Biochemist: The target is a putative Rickettsia 17 kDa surface antigen from Rhodospirillales.

Target sequence: MDAADNAGLQGALRQVAAKPVDEVVGWANPDSGKRGAVKILRDGYDSDNRPCREFHSVVILDKLYQHATGFLCRQPDGAWEVADLREFPLFRRPD

Starting nanobody, numbered sequentially: QVQLQESGGGLVQAGGSLRLSCAASGNTFGLIVMGWYRQAPGKEREFVAAINILLETDYADSVKGRFTISRDNAKNTVYLQMNSLKPEDTAVYYCASIHDNYWGQGTQVTVSS

Structure prediction before any mutation:
């Protein structure tokens, strides 16, 4: 992921934090050929009783898929912070 | 777990159209890439079409321009609109969650001359 890829993902995460569960927000970097999608899976709270939203992220390059889960948790200042990111093995779509 | 249920198959005359549906239930995490495959008697299962979570599509050459894959992420449903059907399109059509390797039971499509 280059800097423009990360900026696209961060922008999509800011948007999806305000979306209903399962609503997809996409991002793209035409220069790298990477694009991705994020969506909220469920709502909950962390051990400090802060609101958190579990998200699913996928990054796509050609037929290669890298996906991950993590949480967006509400900080005291009102911002969302990414926590507990878990990446899965690369998947290449056959043919 | 994801469960896939195809519908919309049947008998149709050459030149006709059918619309297949595939309803997915369970964990939406596994619906990153959805597709259709088909298997004719005595042949190996072959790729027909795929669509990803960003609605990007890919098609086998034999169906380009005649078949259209689409999906409704809110309903977790994938469609295959099949136009200008030919007898060689006769097969059992399978819906698949390609990332997770889950398959439906298949729906028969028969195209008569």
């Amino acid at each position: 992921m280059d800097a423009a890829d990360n900026a696209g993902l961060q922008g999509a995460l800011r948007q999806v934090a305000a979306k209903p569960v399962d609503e997809v927000v996409g991002w793209a970097n035409p220069d790298s050929g990477k694009r991705g999608a994020v969506k909220i899976l469920r709502d909950g709270y962390d051990s400090d009783n802060r609101p958190c939203r579990e998200f699913h992220s996928v990054v796509i390059l050609d037929k290669l898929y890298q996906h991950a889960t993590g949480f967006l948790c509400r900080q005291p200042d009102g911002a969302w912070e990414v926590a507990d990111l878990r990446e899965f093995p690369l998947f290449r779509r056959p043919d | 777990q994801v469960q896939l249920q195809e519908s919309g198959g049947g008998l149709v005359q050459a030149g006709g159209s059918l619309r297949l549906s595939c309803a997915a239930s369970g964990n939406t995490f596994g619906l990153i890439v959805m597709g259709w495959y088909r298997q004719a008697p005595g042949k190996e299962r072959e790729f027909v079409a795929a669509i990803n979570i960003l609605l990007e599509t890919d098609y086998a050459d034999s169906v380009k321009g005649r078949f259209t894959i689409s999906r409704d992420n809110a309903k977790n449903t994938v469609y295959l609109q099949m136009n200008s059907l030919k007898p060689e399109d006769t097969a059992v059509y399978y819906c698949a969650s390609i990332h997770d390797n889950y398959w439906g039971q298949g729906t028969q499509v028969t195209v008569s001359s």

Every structure and binding outcome here is computed rather than measured.

Does F29S+G30F weaken or strengthen the binder's grip?

Structural biologist: It strengthens the predicted grip and becomes the baseline. Binder F29 lies against target H56, H67, T69 and F88; S29 instead makes a backbone hydrogen bond with target K39. Binder position 30, previously without steady contact, now sets a ring against target L41, H56 and T69. Moving the aromatic plausibly preserves packing while adding a polar anchor.

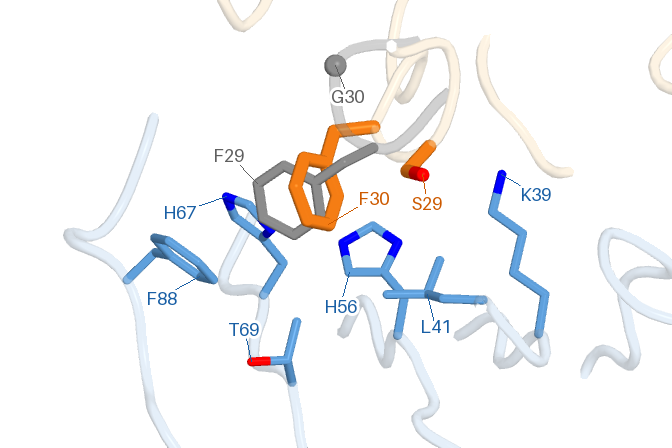
F29S+G30F near target K39, L41, H56 and T69, with old side chains gray, new ones orange and target residues blue. Only one of the repeated predictions is pictured each time, with dashes for its possible hydrogen bonds; the discussion ignores those that don't recur across predictions.

Biochemist: What happens to binding with I32K+L54K+D58Y?

Structural biologist: It probably deteriorates sharply, with no reliable pose. In the baseline, binder I32 touches target H56, V58, Y65 and H67, while binder L54 covers target R35, G36, A37 and I60. Lysines there would likely bury charge, and tyrosine cannot keep binder D58's salt bridge to target R93.

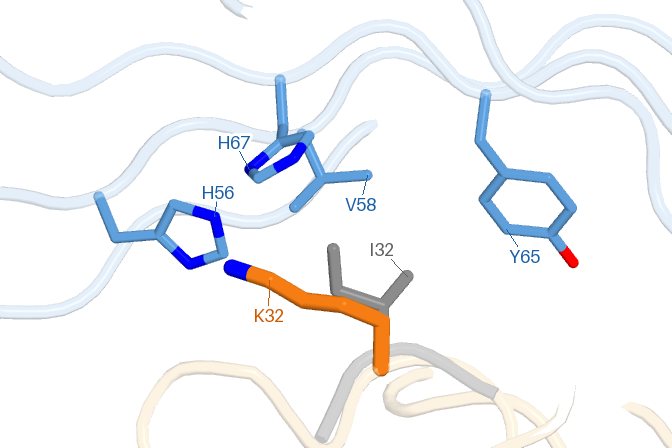
I32K overlaid on the earlier pose, beside target H56, V58, Y65 and H67.

Biochemist: If we swap in I32P+L54F+D58S, does the binder hold on differently?

Structural biologist: Yes, it is predicted to lose hold badly, and cannot be placed with confidence. Proline may distort CDR1, phenylalanine may crowd target G36 and A37, and serine lacks the charge that pairs with target R93.

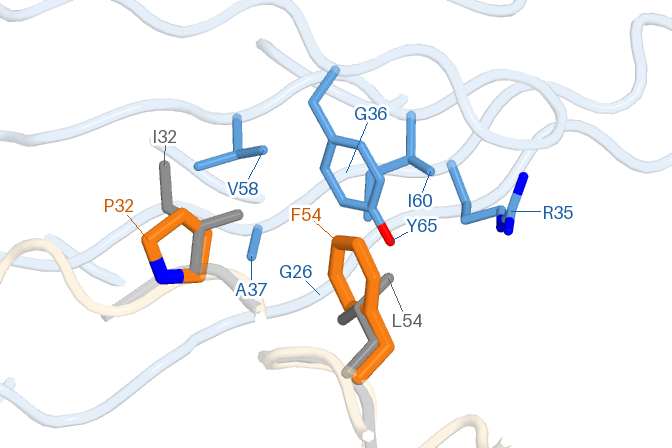
I32P+L54F overlaid on the earlier pose, near target G36, A37, V58 and Y65.

Biochemist: Does V33F+D58S loosen or tighten the grip?

Structural biologist: It greatly loosens the modelled grip, leaving the pose uncertain. Binder V33 sits against target Y65 and R93, where a ring may not fit, but losing binder D58's salt bridge could matter just as much.

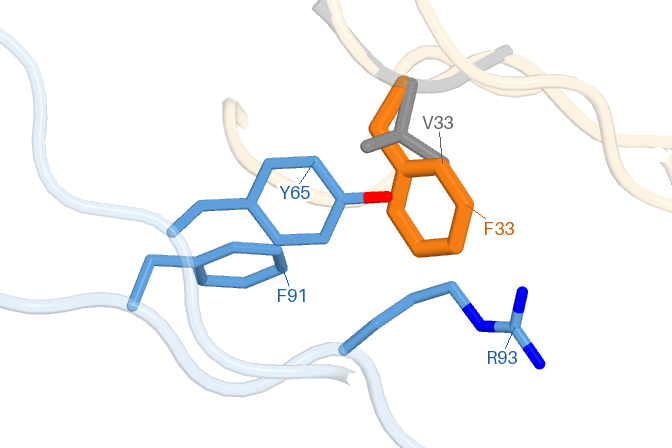
V33F overlaid on the earlier pose, beside target Y65, F91 and R93.

Biochemist: How does binding respond to F30P+I32L?

Structural biologist: It probably falls steeply, and no dependable complex emerges. Proline removes the ring covering target L41, H56 and T69. Leucine stays hydrophobic but branches differently, which might spoil the fit around target V58.

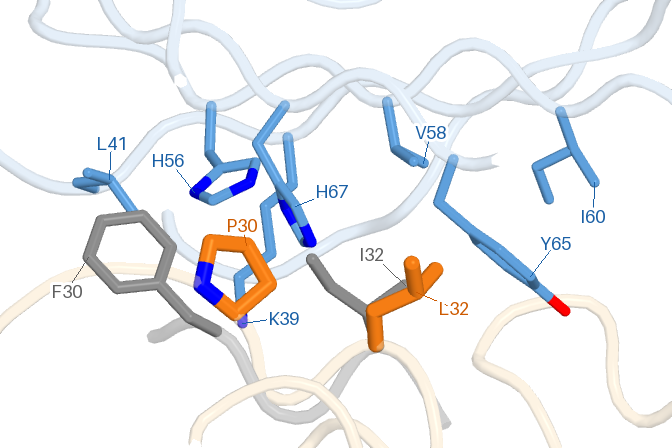
F30P+I32L near target L41, H56, V58 and Y65.

Biochemist: With L31I+H99G, does the binder hold on differently?

Structural biologist: Yes, it is predicted to hold better, and both mutations join the baseline. Binder position 31 makes no steady contact before or after. In CDR3, glycine gives up H99's hydrogen bond to target H67 and only grazes target F91. However, binder S29 gains a hydrogen bond to target D22, and binder F30 and I32 reach target F88 and F91 respectively, though binder I98 leaves target P94. Removing histidine may let CDR1 settle closer.

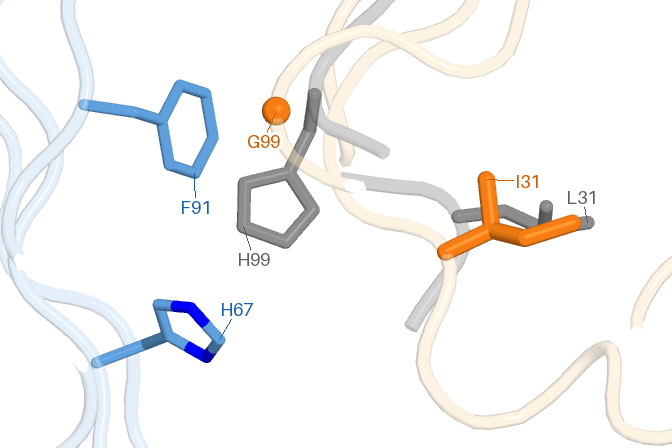
L31I+H99G with target H67 and F91.

Biochemist: Does T28S+S29N weaken or strengthen the grip?

Structural biologist: It weakens the predicted grip severely. Binder N29 rests on target L41, without serine's hydrogen bonds to target D22 and K39, and position 28 loses its faint touch on that lysine. Binder I98 regains target P94, while binder I32 loses target F91. The missing hydrogen bonds may contribute.

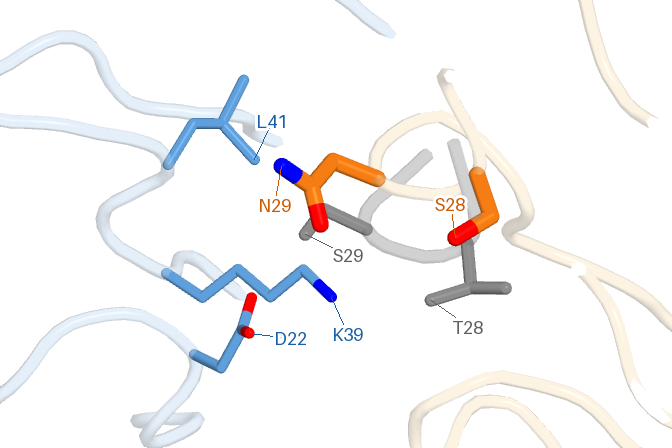
T28S+S29N near target D22, K39 and L41.

Biochemist: What happens when the binder carries T28S+V33P+I98V?

Structural biologist: Binding probably deteriorates greatly, with no trustworthy pose. Baseline V33 contacts target Y65, F91 and R93, and binder I98 also meets that arginine. Proline could disturb the backbone, while the shorter valine may thin the packing.

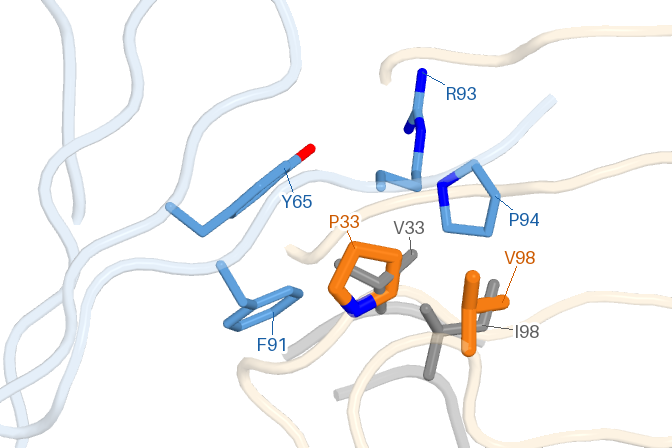
V33P+I98V near target Y65, F91, R93 and P94.

Biochemist: Does swapping in S29F+E56D+G99N change the hold?

Structural biologist: Yes, the computed hold is far weaker and the placement unresolved. Phenylalanine cannot replace binder S29's hydrogen bond to target D22. Aspartate may be too short for binder E56's salt bridge to target R35, and asparagine puts a polar group beside target F91.

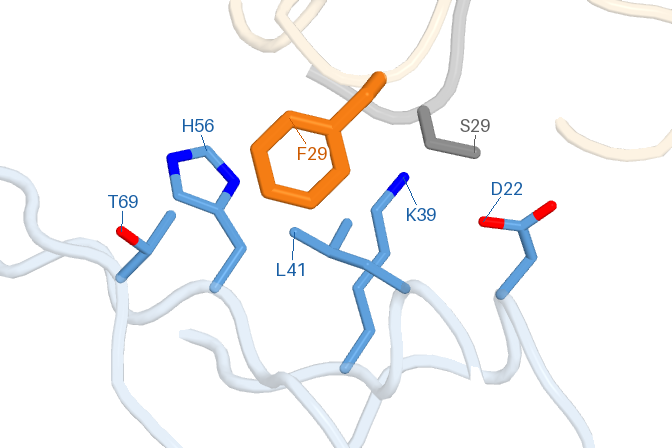
S29F overlaid on the earlier pose, near target D22, K39 and L41.

Biochemist: Is the grip weaker or stronger with I32Y+L54V?

Structural biologist: Much weaker in the prediction, which finds no convincing arrangement. Binder I32 nestles among target H56, V58, Y65, H67 and F91, perhaps too snugly for tyrosine. In CDR2, valine may fall short of leucine's patch around target A37 and I60.

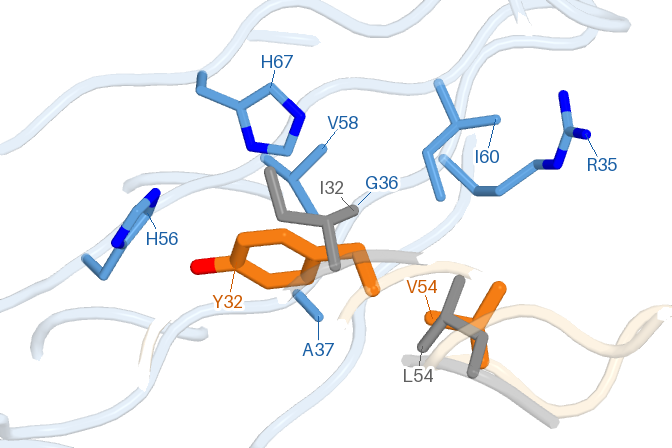
I32Y+L54V near target A37, H56, V58, I60 and H67.

Biochemist: What does V33G+I98V do to binding?

Structural biologist: It probably worsens it greatly, and the pose is unclear. Both mutations trim hydrophobic side chains that touch target R93, and glycine presumably also abandons the packing against target Y65 and F91.

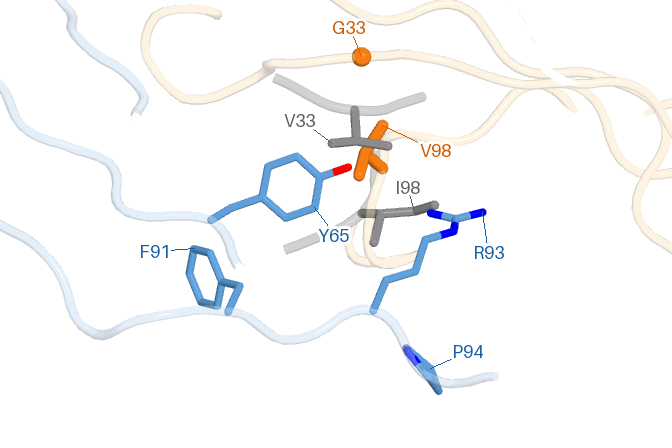
V33G+I98V near target Y65, F91, R93 and P94.

Biochemist: If we introduce E56K+D58L+G99L, does the hold change?

Structural biologist: Yes, it is expected to slip badly, with no settled pose. Binder E56 pairs with target R35, and binder D58 with target K63 and R93. Reversing one charge and removing the other likely suits these basic residues poorly. Leucine's effect near target F91 cannot be separated out.

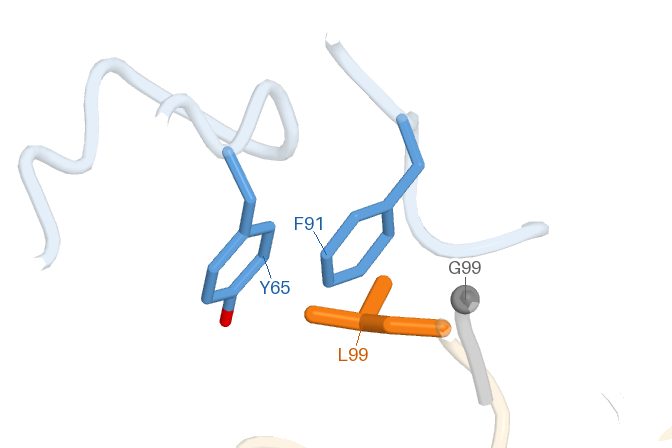
G99L overlaid on the earlier pose, beside target Y65 and F91.

Biochemist: Does T28E+I32E+V33L weaken or strengthen the grip?

Structural biologist: It drastically weakens the predicted grip, leaving no reliable contacts to read. Burying glutamate in binder I32's largely aromatic surroundings seems costly, although the mutations near target K39 and R93 may contribute.

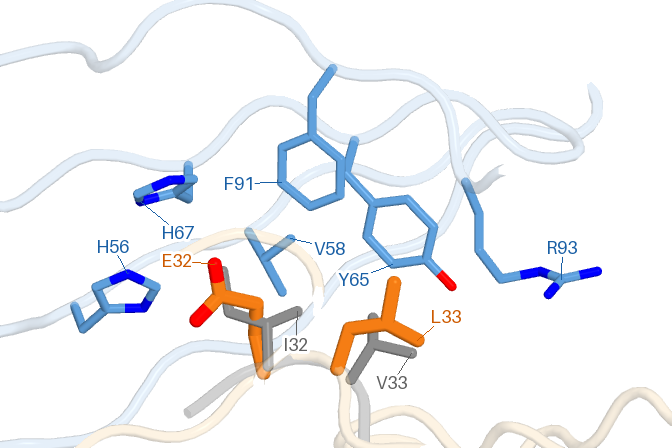
I32E+V33L near target H56, V58, Y65, F91 and R93.

Biochemist: What happens to binding with V33M+N52D+D58N?

Structural biologist: It probably drops sharply, and the geometry is uncertain. Binder N52 hydrogen-bonds to target Y65, and aspartate lacks its amide donor. Asparagine at binder position 58 cannot form the salt bridges, and methionine may overfill valine's site.

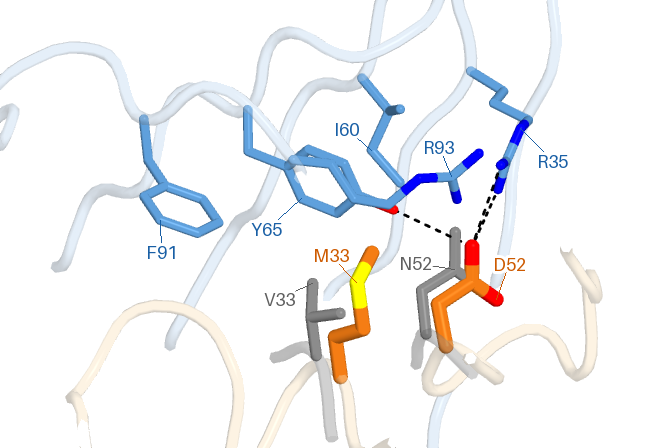
V33M+N52D near target R35, Y65, F91 and R93.

Biochemist: Does the S29R+V33T variant hold on differently?

Structural biologist: Yes, far less well in the model, with no credible pose. Arginine replaces the serine bonded to target D22, while threonine brings a hydroxyl into valine's packing against target Y65 and F91. This trial alone cannot separate them.

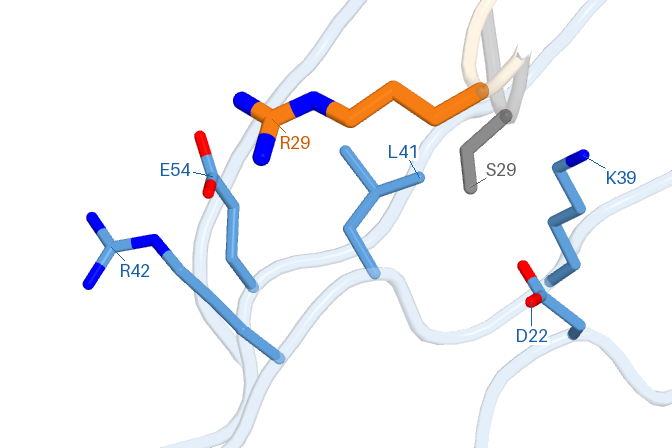
S29R near target D22, K39, L41 and R42.

Biochemist: Does S29R+V33I+G99P weaken or strengthen the grip?

Structural biologist: It strengthens the predicted grip and becomes the baseline. Binder R29 loses the bond to target D22, keeps the backbone bond with target K39 and leans on target L41, despite the like charge of target R42 nearby. Binder I33 retains target Y65 and R93 but leaves F91, which binder P99 now presses against.

Binder Y37 gains a hydrogen bond to the backbone of target P94, and binder I98 packs there too, while binder A50 and D58 stop packing against target R93. Since arginine is tolerated here, V33T looks the likelier problem in the previous trial, though position 99 also differs.

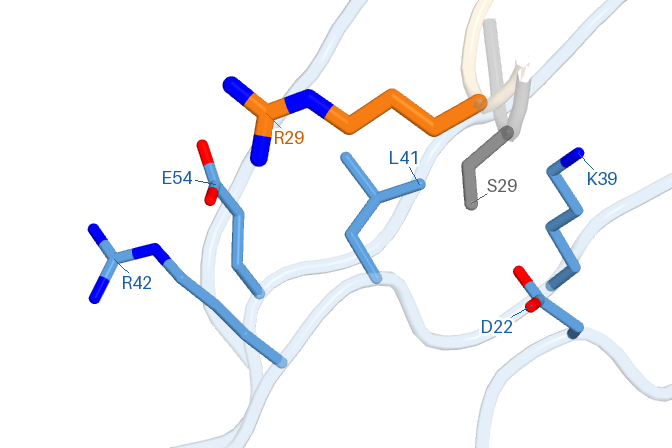
S29R beside target D22, K39, L41, R42 and E54.

Biochemist: Which design is best overall?

Structural biologist: That one, carrying F29R+G30F+L31I+V33I+H99P relative to the start, and predicted to bind far better.

Its sequence is: QVQLQESGGGLVQAGGSLRLSCAASGNTRFIIIMGWYRQAPGKEREFVAAINILLETDYADSVKGRFTISRDNAKNTVYLQMNSLKPEDTAVYYCASIPDNYWGQGTQVTVSS

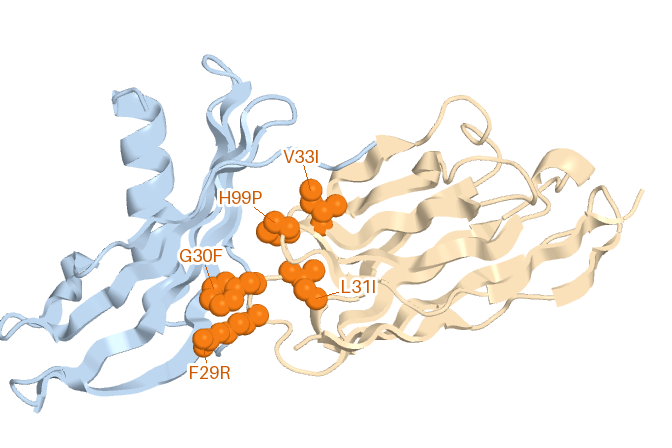
The final complex, with the target pale blue, the binder pale orange and side chains differing from the start as orange spheres.

Biochemist: What does this target want from a binder?

Structural biologist: The predictions favor hydrophobic packing across its strands: an aromatic at binder position 30 against target L41, H56 and T69, isoleucine at 32, valine or isoleucine at 33, and binder I53 and L54 around target A37. They favor keeping binder N52's hydrogen bond to target Y65, and acids at binder 56 and 58 facing target R35, K63 and R93. Serine or arginine at binder 29 allows the backbone bond with target K39, and glycine or proline at binder 99 fits beside target F91. Framework residues Y37 and F47 cradle the target's tail.

Because mutations always come in groups, individual preferences remain inferences. Still, the predictions disfavor designs that replace binder I32 or L54, remove D58's charge, or make position 33 polar, aromatic, glycine or proline.